Single replacements in a minibinder against a halobacterial UPF0146 protein

The target is the UPF0146 protein SAMN04489842_3401 from Halobacteria, or possibly one domain of it.

Target sequence: MSHSRRNFDAMIDYLLAYDRVVELGIGRRTDLAAELARNGVSVTATDVHSREVPDGVAFVEDDVVDPDPSVYADADAVYARNLPPELHRPALSVARDADADLLFTTLGGDQPVIPVERKTVREGTLYVANSG

Starting binder sequence: SLPFDYEAVEGPEEVRAIFEALYEPLPDGEVSPEIEEKIKAALVAFLRKRLYEKGEGGEEYSEEEIQEYLETAAYYIFRYNLEERRSQ

Co-folded model of the target and the binder:
Amino acid sequence: MSHSRRNFDAMIDYLLAYDRVVELGIGRRTDLAAELARNGVSVTATDVHSREVPDGVAFVEDDVVDPDPSVYADADAVYARNLPPELHRPALSVARDADADLLFTTLGGDQPVIPVERKTVREGTLYVANSG
Amino acid sequence: SLPFDYEAVEGPEEVRAIFEALYEPLPDGEVSPEIEEKIKAALVAFLRKRLYEKGEGGEEYSEEEIQEYLETAAYYIFRYNLEERRSQ
Repeated sequence: MSHSRRNFDAMIDYLLAYDRVVELGIGRRTDLAAELARNGVSVTATDVHSREVPDGVAFVEDDVVDPDPSVYADADAVYARNLPPELHRPALSVARDADADLLFTTLGGDQPVIPVERKTVREGTLYVANSG
Repeated sequence: SLPFDYEAVEGPEEVRAIFEALYEPLPDGEVSPEIEEKIKAALVAFLRKRLYEKGEGGEEYSEEEIQEYLETAAYYIFRYNLEERRSQ
């Protein structure tokens, strides 16, 4: 059983519906961004650390709690894998300021601390905050 | 309001206690890299213990995935606490 596929499987079909997305905190797992880019989605990955990203994915060093608004300005969605609760409100803030949806998963039984819709998938839950 | 929702982290008293126990500011309100790493390591250890006490550190996640998550949370908890104190 591959643990790394759960977030991927939960998010890919929902994210393919968007034209322009921003990933918060890409870290070392680039598989979802690569697949989105392969399917024609415009993907910008962000992290507080410099990261290597796949061909077809843009990278911007950005901190979601002190964001550069231009990173998010044209996004249709902002997404994050295993988003820690400390970042739920900052993530919602950047998404709402950009009129973008926010999509994220949590680790374990961590619960959202922001208003979300819940999408139950086979191996977990995808949380969605619509731009309204 | 603050950029973090500090109260969303279970056990804020324990987090604050860890920070206060190790906090040693320089004159400019920063901390040395040595102190920063000590604080972050202690926060990771605390958050890991809390995660396992909730029954959430099992087979569902790889150790690398758990460690990366904990390091991210610890980094932002550290930054939040440091930023609160810089203006003091």

All structures and binding outcomes described here are computational predictions, and none has been measured.

The first variant carries K38R, in helix 2 of the binder. Predicted affinity rises, and this variant becomes the incumbent, the best design so far and the basis for the next replacement. Neither lysine nor arginine makes steady contact with the target here. Elsewhere, binder E60 and Y61 lose their backbone hydrogen bonds to target H3, and E60 loses its salt bridge to target R6, so the contacts do not explain the gain.

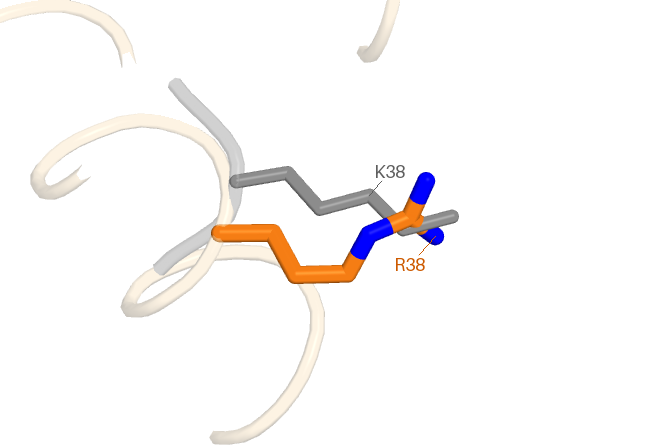
K38R is shown with the old side chain in gray and the new one in orange; target residues are blue in these close-ups, but none is near enough to appear here. Here and below, any dashes link polar atoms that lie close in one sampled model; the text counts only contacts that most of the models share.

The next variant makes the replacement A8E in the loop near the binder's N-terminus. Predicted affinity falls, so alanine stays. The alanine rests against target P85 and V113, whereas glutamate leaves them for a salt bridge with target R89. Binder D5, meanwhile, loses its own packing and salt bridge with that arginine. The new ion pair probably just displaces an existing one, at the cost of a nonpolar contact.

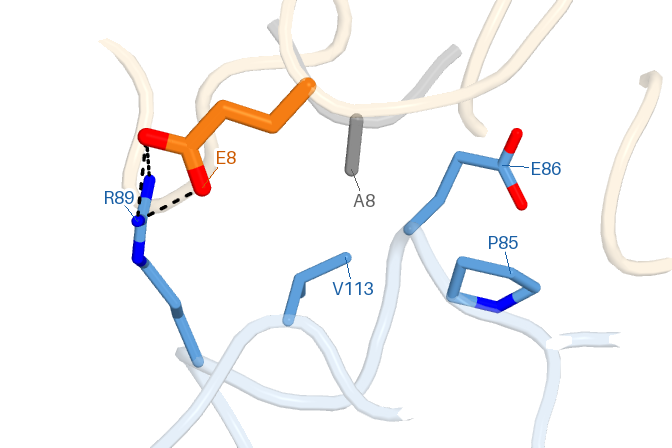
A8E is shown with target P85, E86, R89 and V113.

With L51H, in helix 2, predicted affinity falls and the incumbent is kept. The binder's leucine packs against target L107, but histidine only grazes it. Two leucines can shield each other from water, and a flat, more polar ring seems a poor substitute in that pairing.

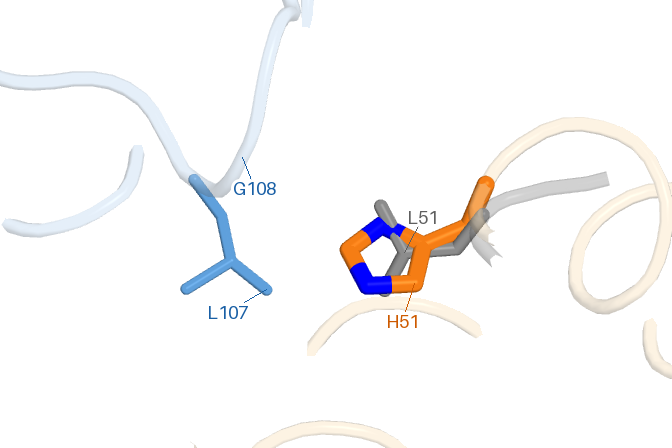
L51H is shown with target L107 and G108.

E10L, in the N-terminal loop, lowers predicted affinity and is dropped. The binder's glutamate lies close to target D110, an apparently unfavorable pairing of like charges. Leucine removes that charge and packs on target E86, and binder Y61 gains contact with target H3. However, binder V9 loses E86 and binder A8 loses target V113. Disturbing these neighbors may cost more than relieving the repulsion returns.

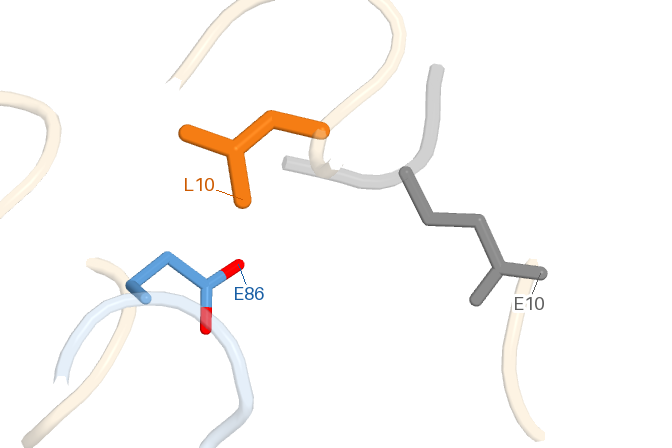
E10L is shown with target E86.

Y61W changes the loop between binder helices 2 and 3. Predicted affinity falls, and tyrosine is retained. The tyrosine lies against target L107 and G108; tryptophan keeps L107, loses G108 and reaches target H3 and N82. Touching additional residues does not guarantee a better fit, and the larger ring may be too bulky to settle well here.

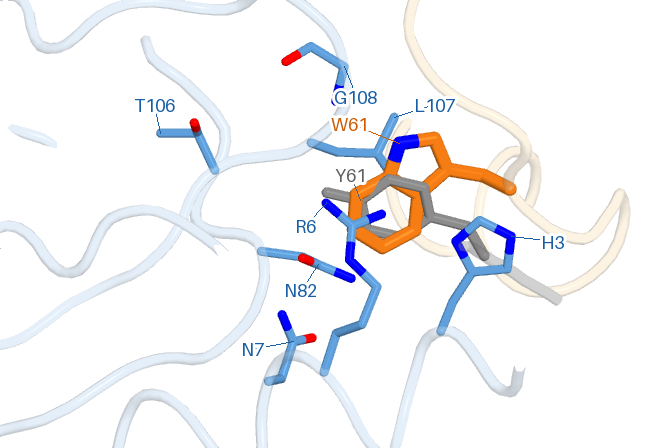
Y61W is shown with target H3, R6, N7, N82, T106, L107 and G108.

For I66F, in helix 3, predicted affinity falls, leaving the incumbent in place. Isoleucine is only just within reach of target L107, while phenylalanine packs against it. At the same time, binder L51 loses its contact with L107. The ring appears to crowd out a useful partner, and as with L51H, losing that leucine pairing accompanies a poorer result.

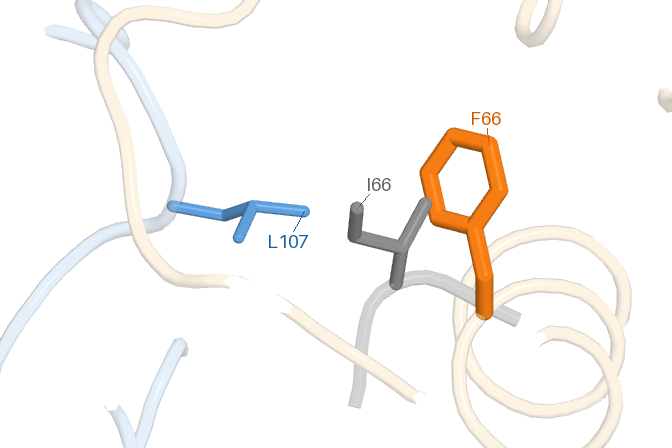
I66F is shown with target L107.

G57P sits in the loop after helix 2. This variant raises predicted affinity and becomes the incumbent, now carrying K38R+G57P. Glycine has no lasting contact with the target, whereas proline packs on target L107. Binder I66 also comes to rest on L107, and binder K54 on target G109. A likely explanation is that a nonpolar side chain in place of flexible glycine helps the loop and its neighbors close around this part of the target.

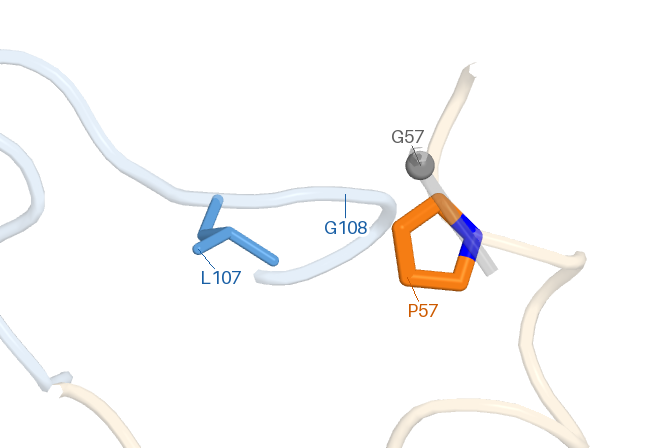
G57P is shown with target L107 and G108.

Under T72M, in helix 3, predicted affinity falls, so threonine remains. Threonine packs on target P84, and methionine keeps that contact while extending to target L87. Binder Y61, E65 and E68 also gain contacts, with target H3, S4 and R28 respectively. These additions do not account for a decline, though a long, flexible side chain may be harder to accommodate here than a compact one.

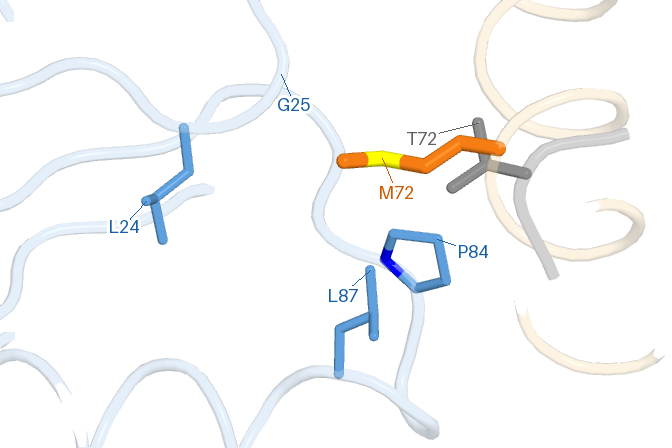
T72M is shown with target L24, G25, P84 and L87.

Y61Q returns to the loop before helix 3. Predicted affinity is about unchanged, and the incumbent stands. In the incumbent, the tyrosine now hydrogen-bonds to target R6 and packs on both R6 and L107. Glutamine keeps only L107. Elsewhere, binder G55 forms a backbone hydrogen bond with target G109, binder K54 meets target D110, and binder L2 meets target S93. Either the R6 contacts contribute little or these adjustments make up for them.

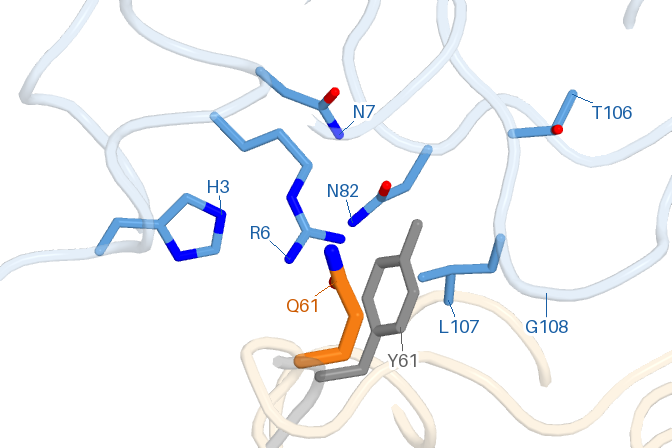
Y61Q is shown with target H3, R6, N7, N82, T106, L107 and G108.

The replacement Y69F removes a hydroxyl group from helix 3. Predicted affinity falls, and the variant is set aside. The binder's tyrosine packs against target N82, P84, L107 and D110, and hydrogen-bonds to D110. Phenylalanine preserves the contacts with N82, P84 and L107 but loses D110 entirely. Binder I66 also slips off L107, while binder E68 gains a salt bridge with target R28. Because the ring is otherwise the same, the comparison suggests that the hydroxyl's bond to the aspartate matters.

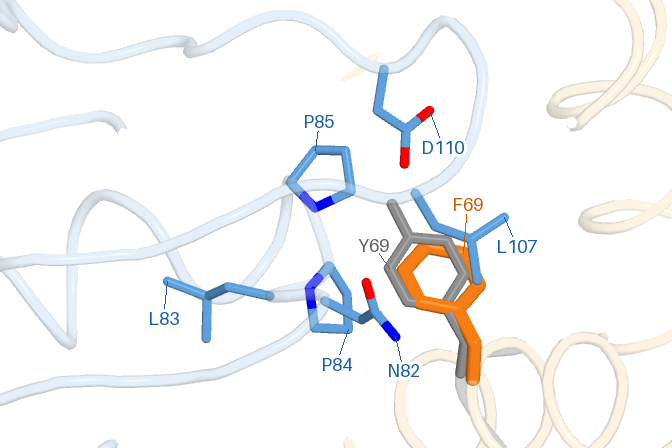
Y69F is shown with target N82, L83, P84, P85, L107 and D110.

With P57L, in the loop after helix 2, predicted affinity holds roughly level, and proline is kept. Leucine packs on target L107 just as proline does, and binder Y61 gains a hydrogen bond to the backbone of target G108. The earlier benefit therefore seems not to require proline's rigid ring, since another nonpolar side chain serves about as well.

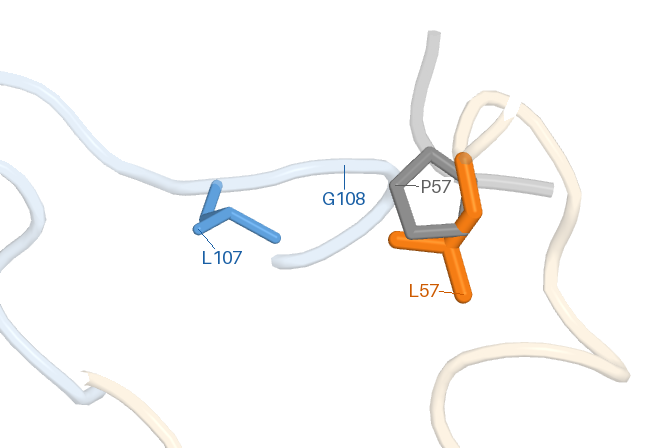
P57L is shown with target L107 and G108.

E60D shortens an acidic side chain in the same loop. It makes little difference to predicted affinity and is not carried forward. In the incumbent, the glutamate packs on target H3 and R6, with a backbone hydrogen bond to H3 and a salt bridge to R6. Aspartate retains only the packing on H3, while binder L2 picks up target S93. The lost bonds appear dispensable, which agrees with their disappearance in the K38R variant.

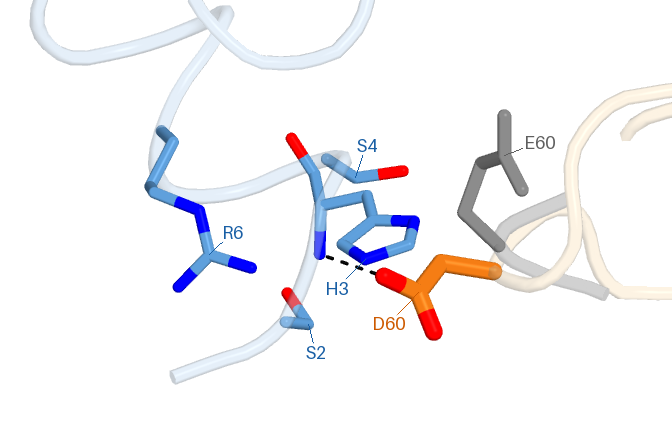
E60D is shown with target S2, H3, S4 and R6.

For Y61H, next along the loop, predicted affinity stays about the same, so the incumbent is unchanged. Like glutamine, histidine keeps target L107 and gives up the tyrosine's packing and hydrogen bond with target R6. Binder G55 again bonds to the backbone of target G109, and binder L51 and K54 pack on target D110. Taken together, the replacements at this position suggest room for medium-sized side chains that reach L107, but less tolerance for tryptophan's bulk.

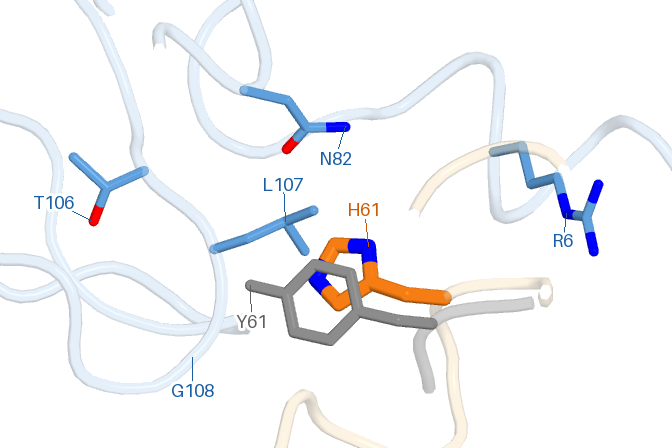
Y61H is shown with target R6, N82, T106, L107 and G108.

L47A, in helix 2, leaves predicted affinity essentially where it was and is not adopted. Leucine merely brushes target E86, and alanine has no steady contact at all. Binder E65 gains packing on target R29 and N82 and a hydrogen bond to N82, while binder Y69 stops packing on target D110 but keeps its hydrogen bond. Position 47 seems peripheral to the interface.

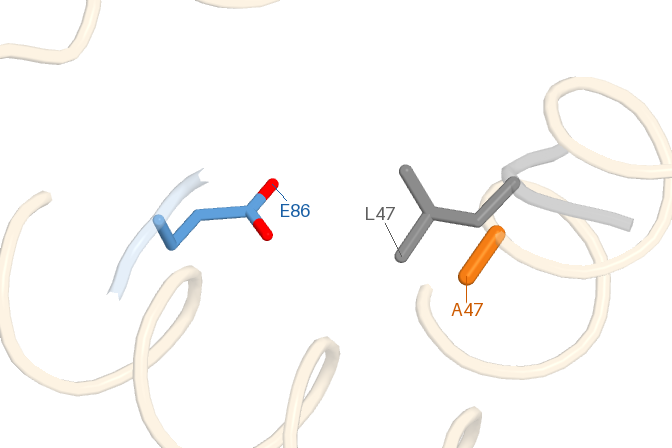
L47A is shown with target E86.

The variant Y69M revisits helix 3. Predicted affinity falls sharply, and tyrosine stays. Methionine still touches target N82 and L107, but loses the packing on P84 and D110 and the hydrogen bond to D110. The binder also shifts on the target: its P57 and Y61 leave L107, and its T72 leaves P84. New contacts from binder E68 to target R28 and binder Y76 to target V64 evidently do not compensate. Read alongside Y69F, this suggests that the aromatic ring holds the binder in position while the hydroxyl adds a specific polar bond.

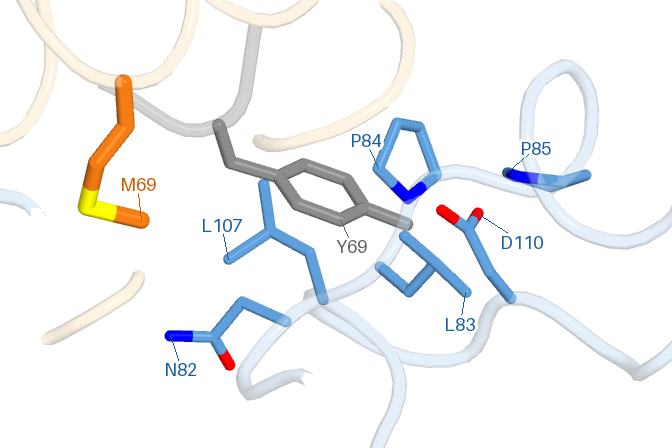
Y69M is shown with target N82, L83, P84, P85, L107 and D110.

E59L lies in the loop between helices 2 and 3. Predicted affinity rises, making this variant the incumbent. The glutamate hardly reaches target H3, whereas the leucine's backbone hydrogen-bonds to it. Binder Y61 also gains a backbone hydrogen bond to H3, and binder E65 packs on target R29, although binder P57 loses target L107. Since the new bond at position 59 comes from the main chain, leucine probably acts indirectly, by changing how this acidic loop sits.

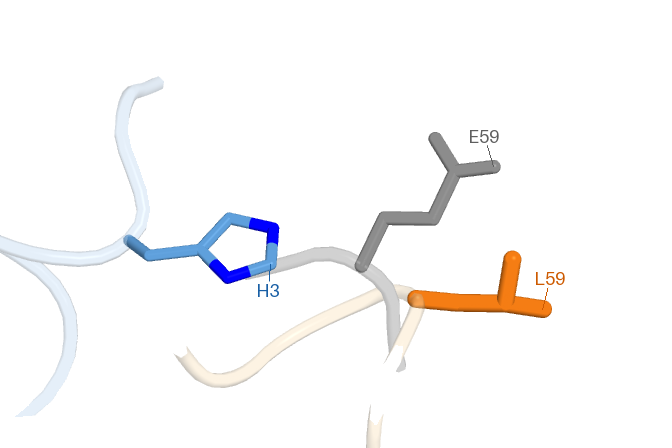
E59L is shown with target H3.

The best design overall carries K38R+G57P+E59L. Its predicted affinity is far higher than that of the starting binder, and its interface is modelled with confidence.

Final binder sequence: SLPFDYEAVEGPEEVRAIFEALYEPLPDGEVSPEIEERIKAALVAFLRKRLYEKGEPGLEYSEEEIQEYLETAAYYIFRYNLEERRSQ

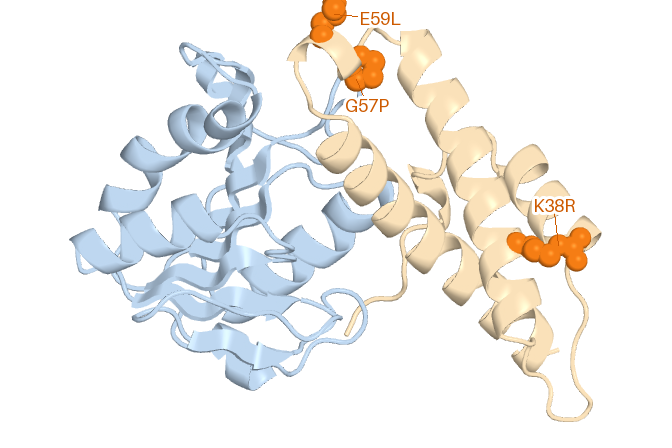
The whole final complex is shown with the target in pale blue, the binder in pale orange and the side chains that differ from the start as orange spheres.

For this target, the predictions most clearly favor tyrosine at binder position 69, with its ring against target N82, P84 and L107 and its hydroxyl bonded to D110. They also favor nonpolar cover for target L107, supplied by binder L51 and I66 with help from Y61, where glutamine or histidine is tolerated. Small side chains suit binder positions 8 and 72, near target P85 and P84. In the connecting loop, proline or leucine at 57 and leucine at 59 are preferred, and the best design meets target H3 through the backbone of binder residues 59 to 62. Arginine is favored at 38, for no reason the contacts reveal.

The modelled interface also includes binder F4 and V9 on target E86, binder A73 on P84, and binder Y76 against D63, V65 and L87. Around them, binder D5, K54, E65 and R79 form salt bridges with target R89, D110, R29 and D63, respectively. None of these binder positions is varied, so their importance remains uncertain.

The predictions argue against giving up the ring or hydroxyl of binder Y69, placing histidine at 51 or leucine at 10, and adding bulk at 61, 66 or 72. Above all, they discourage new contacts that displace existing ones, as glutamate at 8 and phenylalanine at 66 appear to do.